The target was a winged helix-turn-helix transcriptional regulator from a Leptospiraceae bacterium.

Target sequence: MRPKRTDLSEGELDEVFHALADGTRRKMLQMMAAGPCRVGDFTEQFSITAPAISRHLRVLERSGLIRRTVTGRNHQISLRPNALLGIDQWLRQYSAFWEGNLDSLEKYVLKKKNTRK

Starting antibody Fv, with its heavy chain (HC) and light chain (LC) each numbered sequentially: VH: QVQLVQSGGGVVQPRRSLRLSCAASGFTLSRSSMHWVRQAPGKGLEWVAVILIVLDFKYYADSVKGRFTVSRDNSKNTLYLQMNSLRAEDTSVYYCARAFYYSSDSSDYFDALDTWGQGTLVTVSS VL: QPVLTQPPSASGSPGQRVTISCSGSSSNTGILGVNWYQQLPGTAPKLLIYSNNKRPSGVPDRFSGSKSGTSASLAISGLQSEDEAVYYCAAPPGENGLGKVFGGGTKLTVL

Predicted starting complex, target first:
């Protein structure tokens, strides 16, 4: 259990949502749930370049969702799940609100989809 | 009238698979983090897995990583535990449980299990 | 990951007060936000106390929780025969994990 910390700031919340807004990053987080990873694990899994993976890792590090541990030339990337718990708690405390606003968001997304043409 | 009703247990041989079900009523399962907890005969409680609200993010105890998969089907309001490559030490009563987050006086995050299913016995024996 | 240590058993007579301890294997930072669960014979666990000292709706106020230094305690006053059960403390596994760590459980006998 971590010692005392405040609720996520608006800036911290923004960084986490930004990090989660990409499908590759979301899958990277799931891979790290099974244990620490290296860049090579991601390049093999996603068939993309190491520079592309490095950009994703920077976004994830900025959000506080991962930790990088360097031993010599070895970079281990591991999950820091506390930021996910903060978002999960945030979502749960607004569950009734989210149910109502999901209906409104669904209508908005469908309306916007119809007008994109 | 929050309730979790479990099914899918039984006796299986080692290295076989089994899927447990946990049907929720009185609440929307996708709006809660859900846990699996097991209890070997005559032993204490052991946490197994969680699926979070955020992203349906999944996290597992080391003892089951790579073998067990938690999932849910929101259209059926049902939580699942897929158990592969079963071992004798997996023999337990398996409980599903709903997490209820409580804001504390401090900034600590707490995750109380406020609703439990009735438990499903899985016996792995040759 | 922290280990939660409980006495394996406890006992008391009807009407008395009994306490059950729960201590981490590490320093004070290993026990924050302790929950307590009651497991009656042959049944699923039931949440009894959350966030060290808070009771969910429907739990009688003769059940109370506290935290003192490196340990947490569950107190049961006005002990009744239906309180005979196994009691588990639980806490988060620390900042780098998800899930729960449970104590080994304390079997309470009402004499």
């Amino acid at each position: 259990m971590r010692p005392k910390r405040t609720d996520l700031s608006e800036g911290e919340l923004d960084e986490v949502f930004h990090a989660l807004a990409d499908g590759t990053r979301r899958k990277m987080l799931q891979m790290m749930a099974a244990g620490p990873c290296r860049v090579g694990d991601f390049t093999e899994q996603f068939s993309i370049t190491a520079p592309a993976i490095s950009r994703h890792l920077r976004v994830l590090e900025r959000s506080g969702l991962i930790r990088r541990t360097v031993t010599g030339r070895n970079h281990q990337i591991s999950l820091r799940p506390n930021a996910l718990l903060g978002i999960d708690q945030w979502l749960r405390q607004y569950s009734a609100f989210w149910e109502g606003n999901l209906d409104s968001l669904e209508k908005y997304v469908l309306k916007k989809k119809n007008t994109r043409k | 009238q929050v309730q979790l009703v479990q099914s899918g247990g039984g006796v299986v041989q080692p290295r076989r698979s089994l899927r447990l079900s946990c049907a929720a009523s009185g609440f929307t399962l996708s709006r809660s983090s859900m846990h699996w907890v097991r209890q070997a005969p005559g032993k204490g409680l052991e946490w197994v897995a969680v699926i979070l609200i955020v992203l349906d993010f999944k996290y597992y105890a080391d003892s089951v990583k790579g073998r067990f998969t938690v999932s849910r089907d929101n259209s059926k309001n049902t939580l699942y535990l897929q158990m592969n490559s079963l071992r004798a030490e997996d023999t337990s009563v398996y409980y599903c449980a709903r997490a209820f987050y409580y804001s504390s006086d401090s900034s600590d995050y707490f995750d109380a299990l406020d609703t439990w299913g009735q438990g499903t016995l899985v016996t792995v024996s040759s | 990951q922290p280990v939660l240590t409980q006495p394996p058993s406890a006992s008391g007579s009807p009407g008395q007060r009994v306490t059950i301890s729960c201590s981490g294997s590490s320093s004070n930072t290993g026990i924050l936000g302790v929950n307590w669960y009651q497991q009656l014979p042959g049944t699923a666990p039931k949440l009894l106390i959350y966030s060290n000292n808070k009771r969910p709706s429907g739990v009688p106020d003769r059940f109370s929780g506290s935290k003192s230094g490196t340990s947490a305690s569950l107190a049961i006053s006005g002990l009744q025969s239906e309180d005979e059960a196994v009691y588990y403390c639980a806490a988060p596994p620390g900042e780098n994990g998800l899930g729960k760590v449970f104590g080994g459980g304390t079997k309470l006998t009402v004499l």

All structures and changes in binding described here were computed, not measured.

The first round introduced LC p.Gly97Pro in CDR-L3, which appeared to be neutral for predicted binding. Glycine had only grazed target Pro81, whereas the proline ring rested against target Pro81, Asn82 and Leu85. The backbone of HC Tyr109 gained a hydrogen bond to target Asn82, while LC Asn96 traded its hydrogen bond to target Arg67 for contact with Pro81. Gains and losses may have balanced, and the starting design remained the current lead.

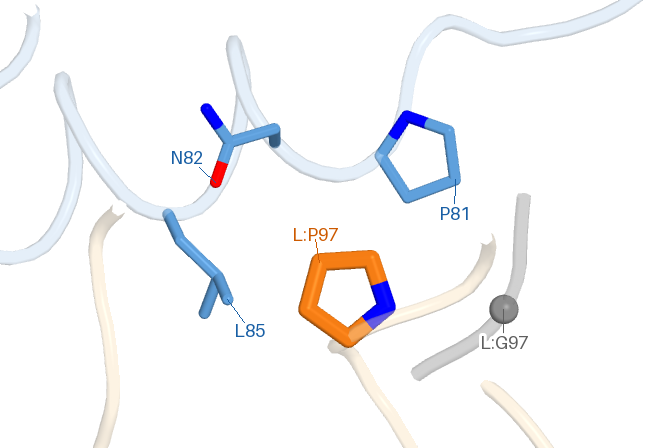
LC p.Gly97Pro beside target Pro81, Asn82 and Leu85, with the earlier binder overlaid on the new pose, the old side chain gray, the new one orange and target residues blue. Only one of the repeated predictions is pictured each time, with dashes for its possible hydrogen bonds; the text follows the consensus of the predictions, so the two can differ.

Judged against the current lead, HC p.Ile53Glu in CDR-H2 conferred diminished predicted binding. Isoleucine had lain against Asp88, Leu91 and Arg92 on a target helix. Glutamate kept the backbone hydrogen bond to Asp88 and added a salt bridge with Arg92 and a hydrogen bond to target Ser95, but it gave up the packing and brought a negative charge close to Asp88. The new polar bonds probably could not repay those costs, and the mutation was dropped.

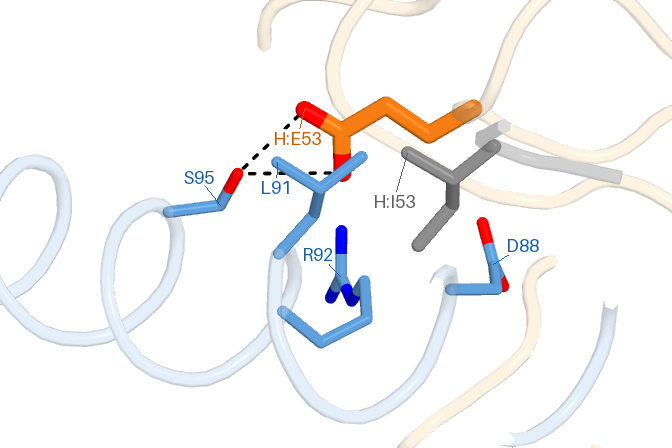
HC p.Ile53Glu with target Asp88, Leu91, Arg92 and Ser95.

Round three examined HC p.Ser33Ala in CDR-H1. Predicted binding was enhanced by it. The serine had hydrogen-bonded to target Asp88, which alanine scarcely reached. Elsewhere, HC Lys65 gained a hydrogen bond to the backbone of target Ala34, HC Tyr109 gained packing and a backbone hydrogen bond at target Asn82, and LC Asn96 lost its bond to target Arg67. A hydroxyl must shed water to enter an interface, so the serine's bond may have been worth little, and its removal may have let other contacts settle. This variant became the current lead.

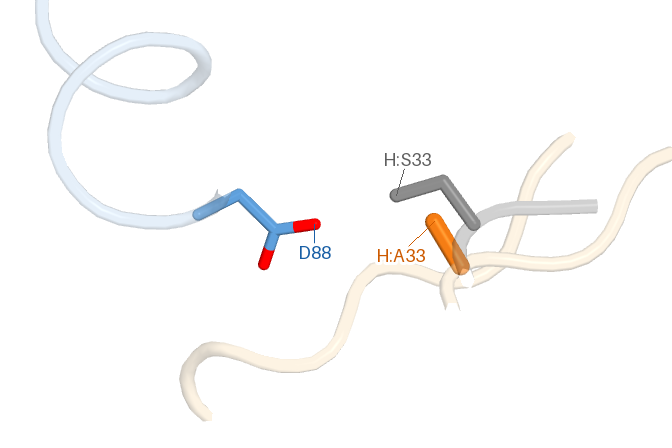
HC p.Ser33Ala next to target Asp88.

In the calculations, the neighboring mutation HC p.Ser32Asp appeared to be neutral. Serine had made only marginal contact with target Arg92, while aspartate lay against it and formed a salt bridge. The cost of desolvating both charges plausibly offset their attraction, and serine was retained.

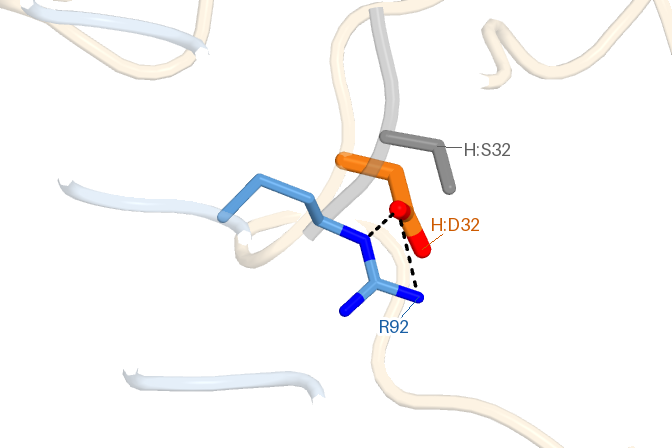
HC p.Ser32Asp next to target Arg92.

Round five paired HC p.Arg31Asn in CDR-H1 with HC p.Ser103Thr in CDR-H3. Relative to the current lead, they conferred no change in modelled binding. Asparagine leaned on target Ser95 as arginine had. Threonine hydrogen-bonded to target Gln89, which serine had merely brushed, and the framework residue HC Lys65 lost its packing against target Ala34. The separate effects could not be resolved, and neither mutation was kept.

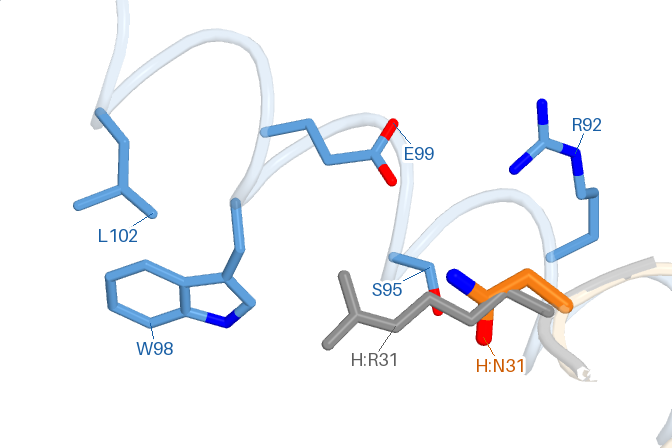
HC p.Arg31Asn among target Arg92, Ser95, Trp98, Glu99 and Leu102.

Next came HC p.Tyr109Phe in CDR-H3. Computed binding was unaffected by it. Tyrosine had covered target Asn82, Leu85 and Gly86. Phenylalanine preserved the backbone hydrogen bond to Asn82 and the contacts with Leu85 and Gly86, and also reached target Asp7, Leu8 and Gln89. The hydroxyl thus seemed dispensable when the ring remained, but with no advantage to show, the current lead kept its tyrosine.

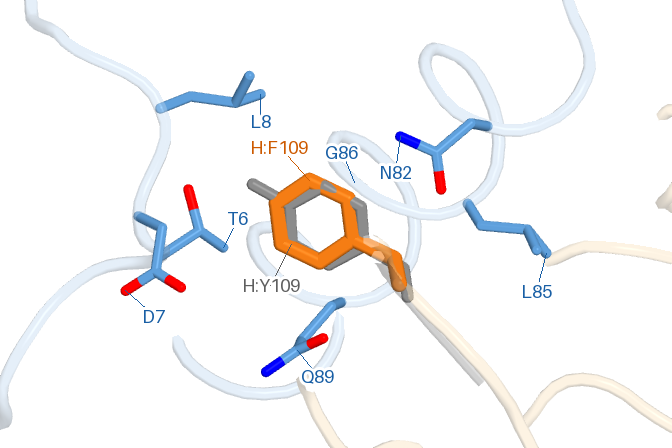
HC p.Tyr109Phe with target Thr6, Asp7, Leu8, Asn82, Leu85, Gly86 and Gln89.

Round seven combined HC p.Tyr102Ile and HC p.Ser106Asn in CDR-H3, which together appeared to compromise predicted binding. Isoleucine lost the tyrosine's faint contact with target Gln89, while position 106, previously without a stable partner, made a backbone hydrogen bond to target Lys4. HC Val54 gained contact with target Asp88, but HC Tyr101 lost both its packing and its hydrogen bond there, and HC Tyr109 lost its backbone bond to target Asn82. These indirect losses may explain the decline, although neither mutation could be blamed alone. Both were discarded.

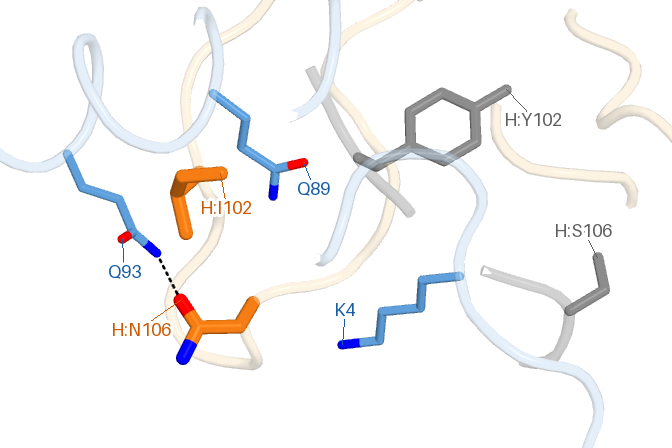
HC p.Tyr102Ile and HC p.Ser106Asn with target Lys4, Gln89 and Gln93, the earlier binder overlaid on the new pose.

Compared with the current lead, HC p.Arg98Glu at the base of CDR-H3 conferred no change in predicted binding. Arginine had held no consistent contact with the target, whereas glutamate formed a salt bridge with target Arg92, which also gained a hydrogen bond with HC Ser32. Meanwhile HC Lys65 lost its hold on target Ala34. Once again, pairing an acid with Arg92 brought no net computed benefit, and the mutation was set aside.

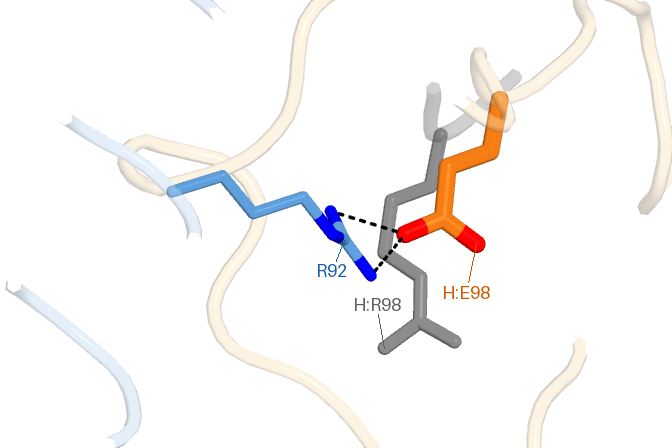
HC p.Arg98Glu next to target Arg92.

Round nine tested HC p.Tyr109Asp. Modelled binding was diminished by it. Aspartate touched only target Thr6, surrendering the packing over target Asn82, Leu85 and Gly86 and the backbone hydrogen bond to Asn82. Since phenylalanine had been tolerated, this patch seemed to need a broad, nonpolar face that a short, charged side chain could not supply. Tyrosine stayed.

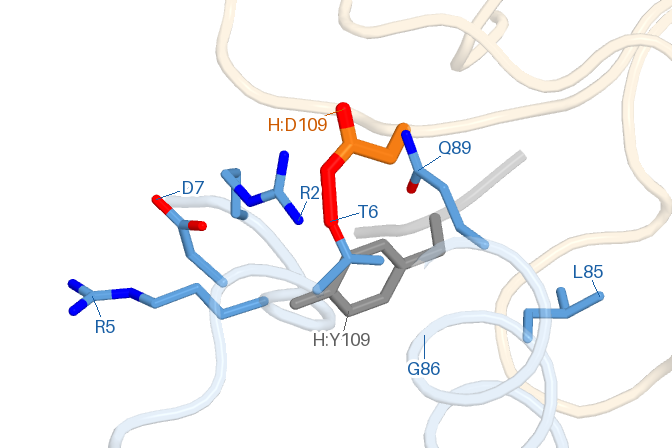
HC p.Tyr109Asp with target Arg2, Arg5, Thr6, Asp7, Leu85, Gly86 and Gln89.

According to the predictions, HC p.Leu52Lys in CDR-H2 appeared to compromise binding severely. Leucine had sat against target Asp88, so a lysine might have seemed a natural partner for that acid. The variant could not be placed reliably on the target, however, leaving no new contacts to interpret. Possibly the site was too enclosed for a long, charged side chain. The current lead was unchanged.

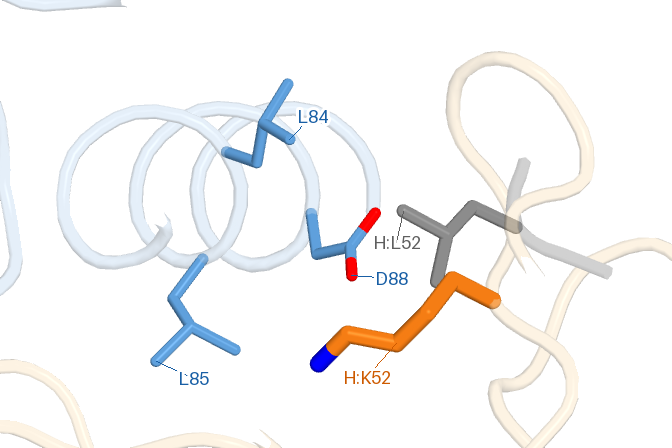
HC p.Leu52Lys with target Leu84, Leu85 and Asp88.

Round eleven joined HC p.Ile53Arg to LC p.Leu98Ile. Against the current lead, the pair conferred greatly diminished predicted binding. HC Ile53 had contacted target Asp88, Leu91 and Arg92, and LC Leu98 in CDR-L3 had contacted target Pro81 and Leu85, but no trustworthy pose emerged for their replacements. An arginine beside target Arg92 was a reasonable suspect, since glutamate had also fared poorly in place of that isoleucine. The altered branching at LC position 98 could have contributed too, and neither mutation went forward.

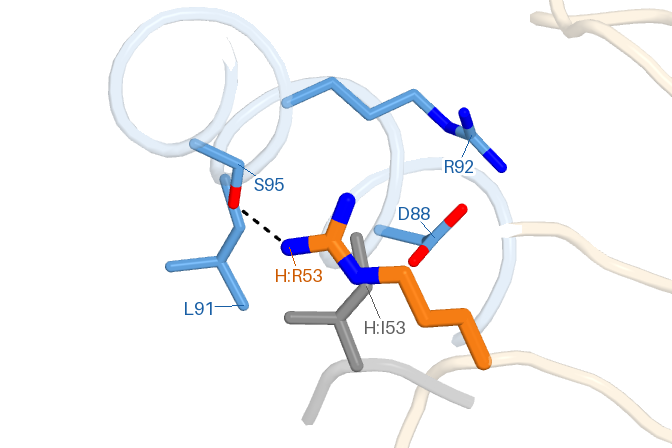
HC p.Ile53Arg with target Asp88, Leu91, Arg92 and Ser95.

The following round examined HC p.Asp108Leu in CDR-H3 together with LC p.Gly97Pro. Predicted binding was enhanced by the pair. Proline again settled against target Pro81, Asn82 and Leu85, where glycine had made little contact. Leucine, like the aspartate before it, only skimmed target Asn82, and HC Lys65 lost its packing on target Ala34. Proline alone had been neutral in the starting design, so the gain may have come from replacing the aspartate, from the combination, or from proline acting differently once HC Ala33 was present. The contacts did not distinguish these possibilities. Both mutations entered the current lead.

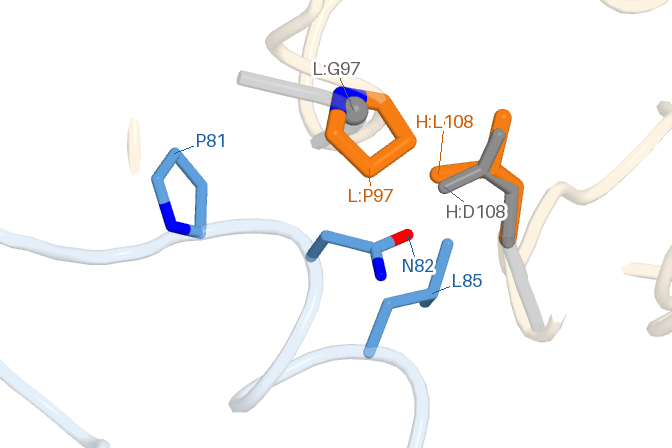
LC p.Gly97Pro and HC p.Asp108Leu with target Pro81, Asn82 and Leu85.

Round thirteen repeated HC p.Tyr109Asp in this new background, where it again appeared to compromise computed binding. Tyrosine's contacts with target Thr6, Asn82, Leu85 and Gly86 gave way to a salt bridge with target Arg2 and a backbone hydrogen bond to target Gln89, and the pose shifted. HC Asp111 gained a salt bridge with target Arg92 as HC Arg31 lost one with target Glu99. HC Val54 exchanged packing on target Leu91 for Asp88, and HC Tyr101 parted from target Leu85. New ion pairs seemed a poor substitute for nonpolar contact, and the mutation was rejected.

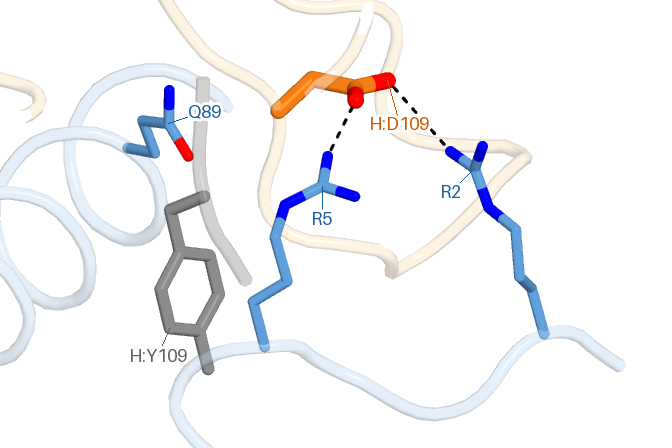
HC p.Tyr109Asp with target Arg2, Arg5 and Gln89, the earlier binder overlaid on the new pose.

Judged against the current lead, HC p.Val54Lys in CDR-H2 with HC p.Tyr102Thr in CDR-H3 conferred far weaker predicted binding. Valine had nestled among target Leu84, Ile87 and Leu91, its backbone bonded to target Asp88, while the tyrosine had hardly touched target Gln89. The variant yielded no dependable pose. Forcing a charge into that hydrophobic cluster was the likelier cause, although the earlier variant lacking HC Tyr102 had also declined and neither mutation was tested alone. Both were dropped.

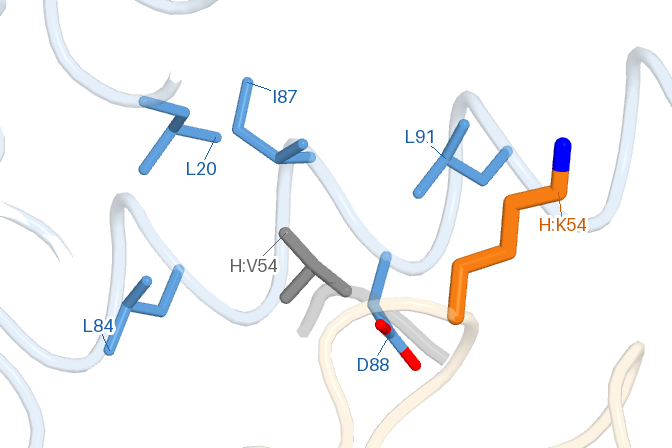
HC p.Val54Lys with target Leu20, Leu84, Ile87, Asp88 and Leu91, the variant overlaid on the earlier design's pose.

Round fifteen examined HC p.Leu55Ile in CDR-H2. Predicted binding was enhanced by it. Leucine had rested only on target Arg26, whereas isoleucine kept that contact and reached target Leu20 and Leu29, although HC Arg31 lost its packing against target Glu99. Moving the branch point nearer the backbone apparently fitted the same nonpolar volume more closely to this helical surface. The mutation was carried forward.

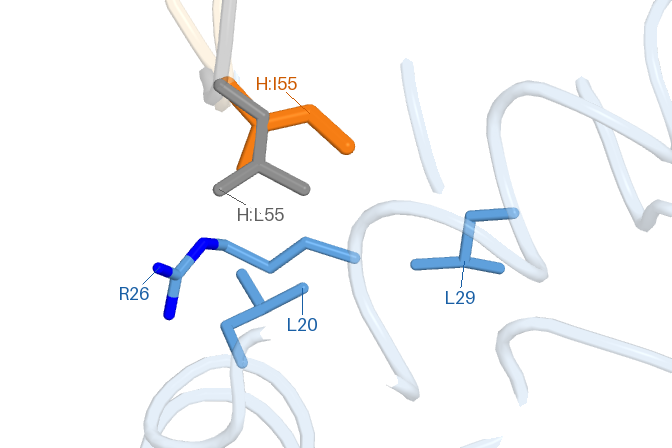
HC p.Leu55Ile with target Leu20, Arg26 and Leu29.

The best design overall therefore carried HC p.Ser33Ala, HC p.Leu55Ile, HC p.Asp108Leu and LC p.Gly97Pro. It was predicted to bind far better than the starting antibody, with a confidently modelled interface.

Final sequence: VH: QVQLVQSGGGVVQPRRSLRLSCAASGFTLSRSAMHWVRQAPGKGLEWVAVILIVIDFKYYADSVKGRFTVSRDNSKNTLYLQMNSLRAEDTSVYYCARAFYYSSDSSLYFDALDTWGQGTLVTVSS VL: QPVLTQPPSASGSPGQRVTISCSGSSSNTGILGVNWYQQLPGTAPKLLIYSNNKRPSGVPDRFSGSKSGTSASLAISGLQSEDEAVYYCAAPPGENPLGKVFGGGTKLTVL

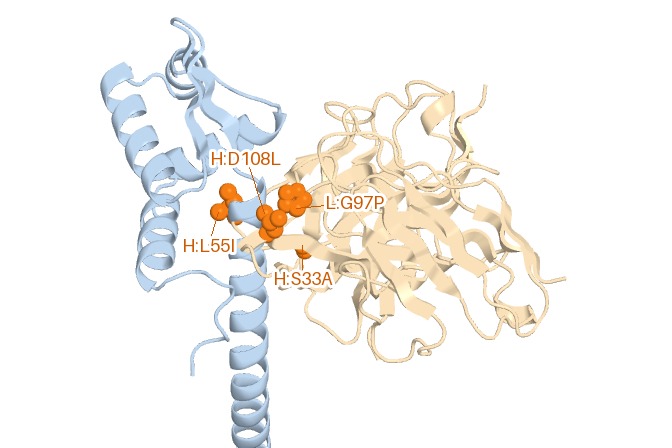
The whole final complex, with the target pale blue, the binder pale orange and the side chains that differ from the start as orange spheres.

The predictions favored a largely nonpolar grip on the target's helices, secured by backbone hydrogen bonds. In CDR-H2, this meant aliphatic side chains at HC positions 52 to 54 against target Leu84, Ile87, Asp88 and Leu91, with the backbone of positions 53 and 54 bonded to Asp88. Isoleucine was preferred to leucine at HC position 55, and the unvaried HC Phe57 covered target Leu29, Gln30, Ala33, Leu79 and Leu84. Around target Leu85, the interface rested on HC Tyr101, LC Pro97, LC Leu98 and an aromatic ring at HC position 109, where either tyrosine or phenylalanine served. Alanine was favored over serine at HC position 33, and HC Leu108 was favored in company with LC Pro97.

The predictions argued against charged side chains at HC positions 52 to 54 and against exchanging the ring at HC position 109 for an acid. No acid introduced near target Arg92 improved computed binding, even though each formed a salt bridge, suggesting that this target rewarded close nonpolar fit more than added charge pairs.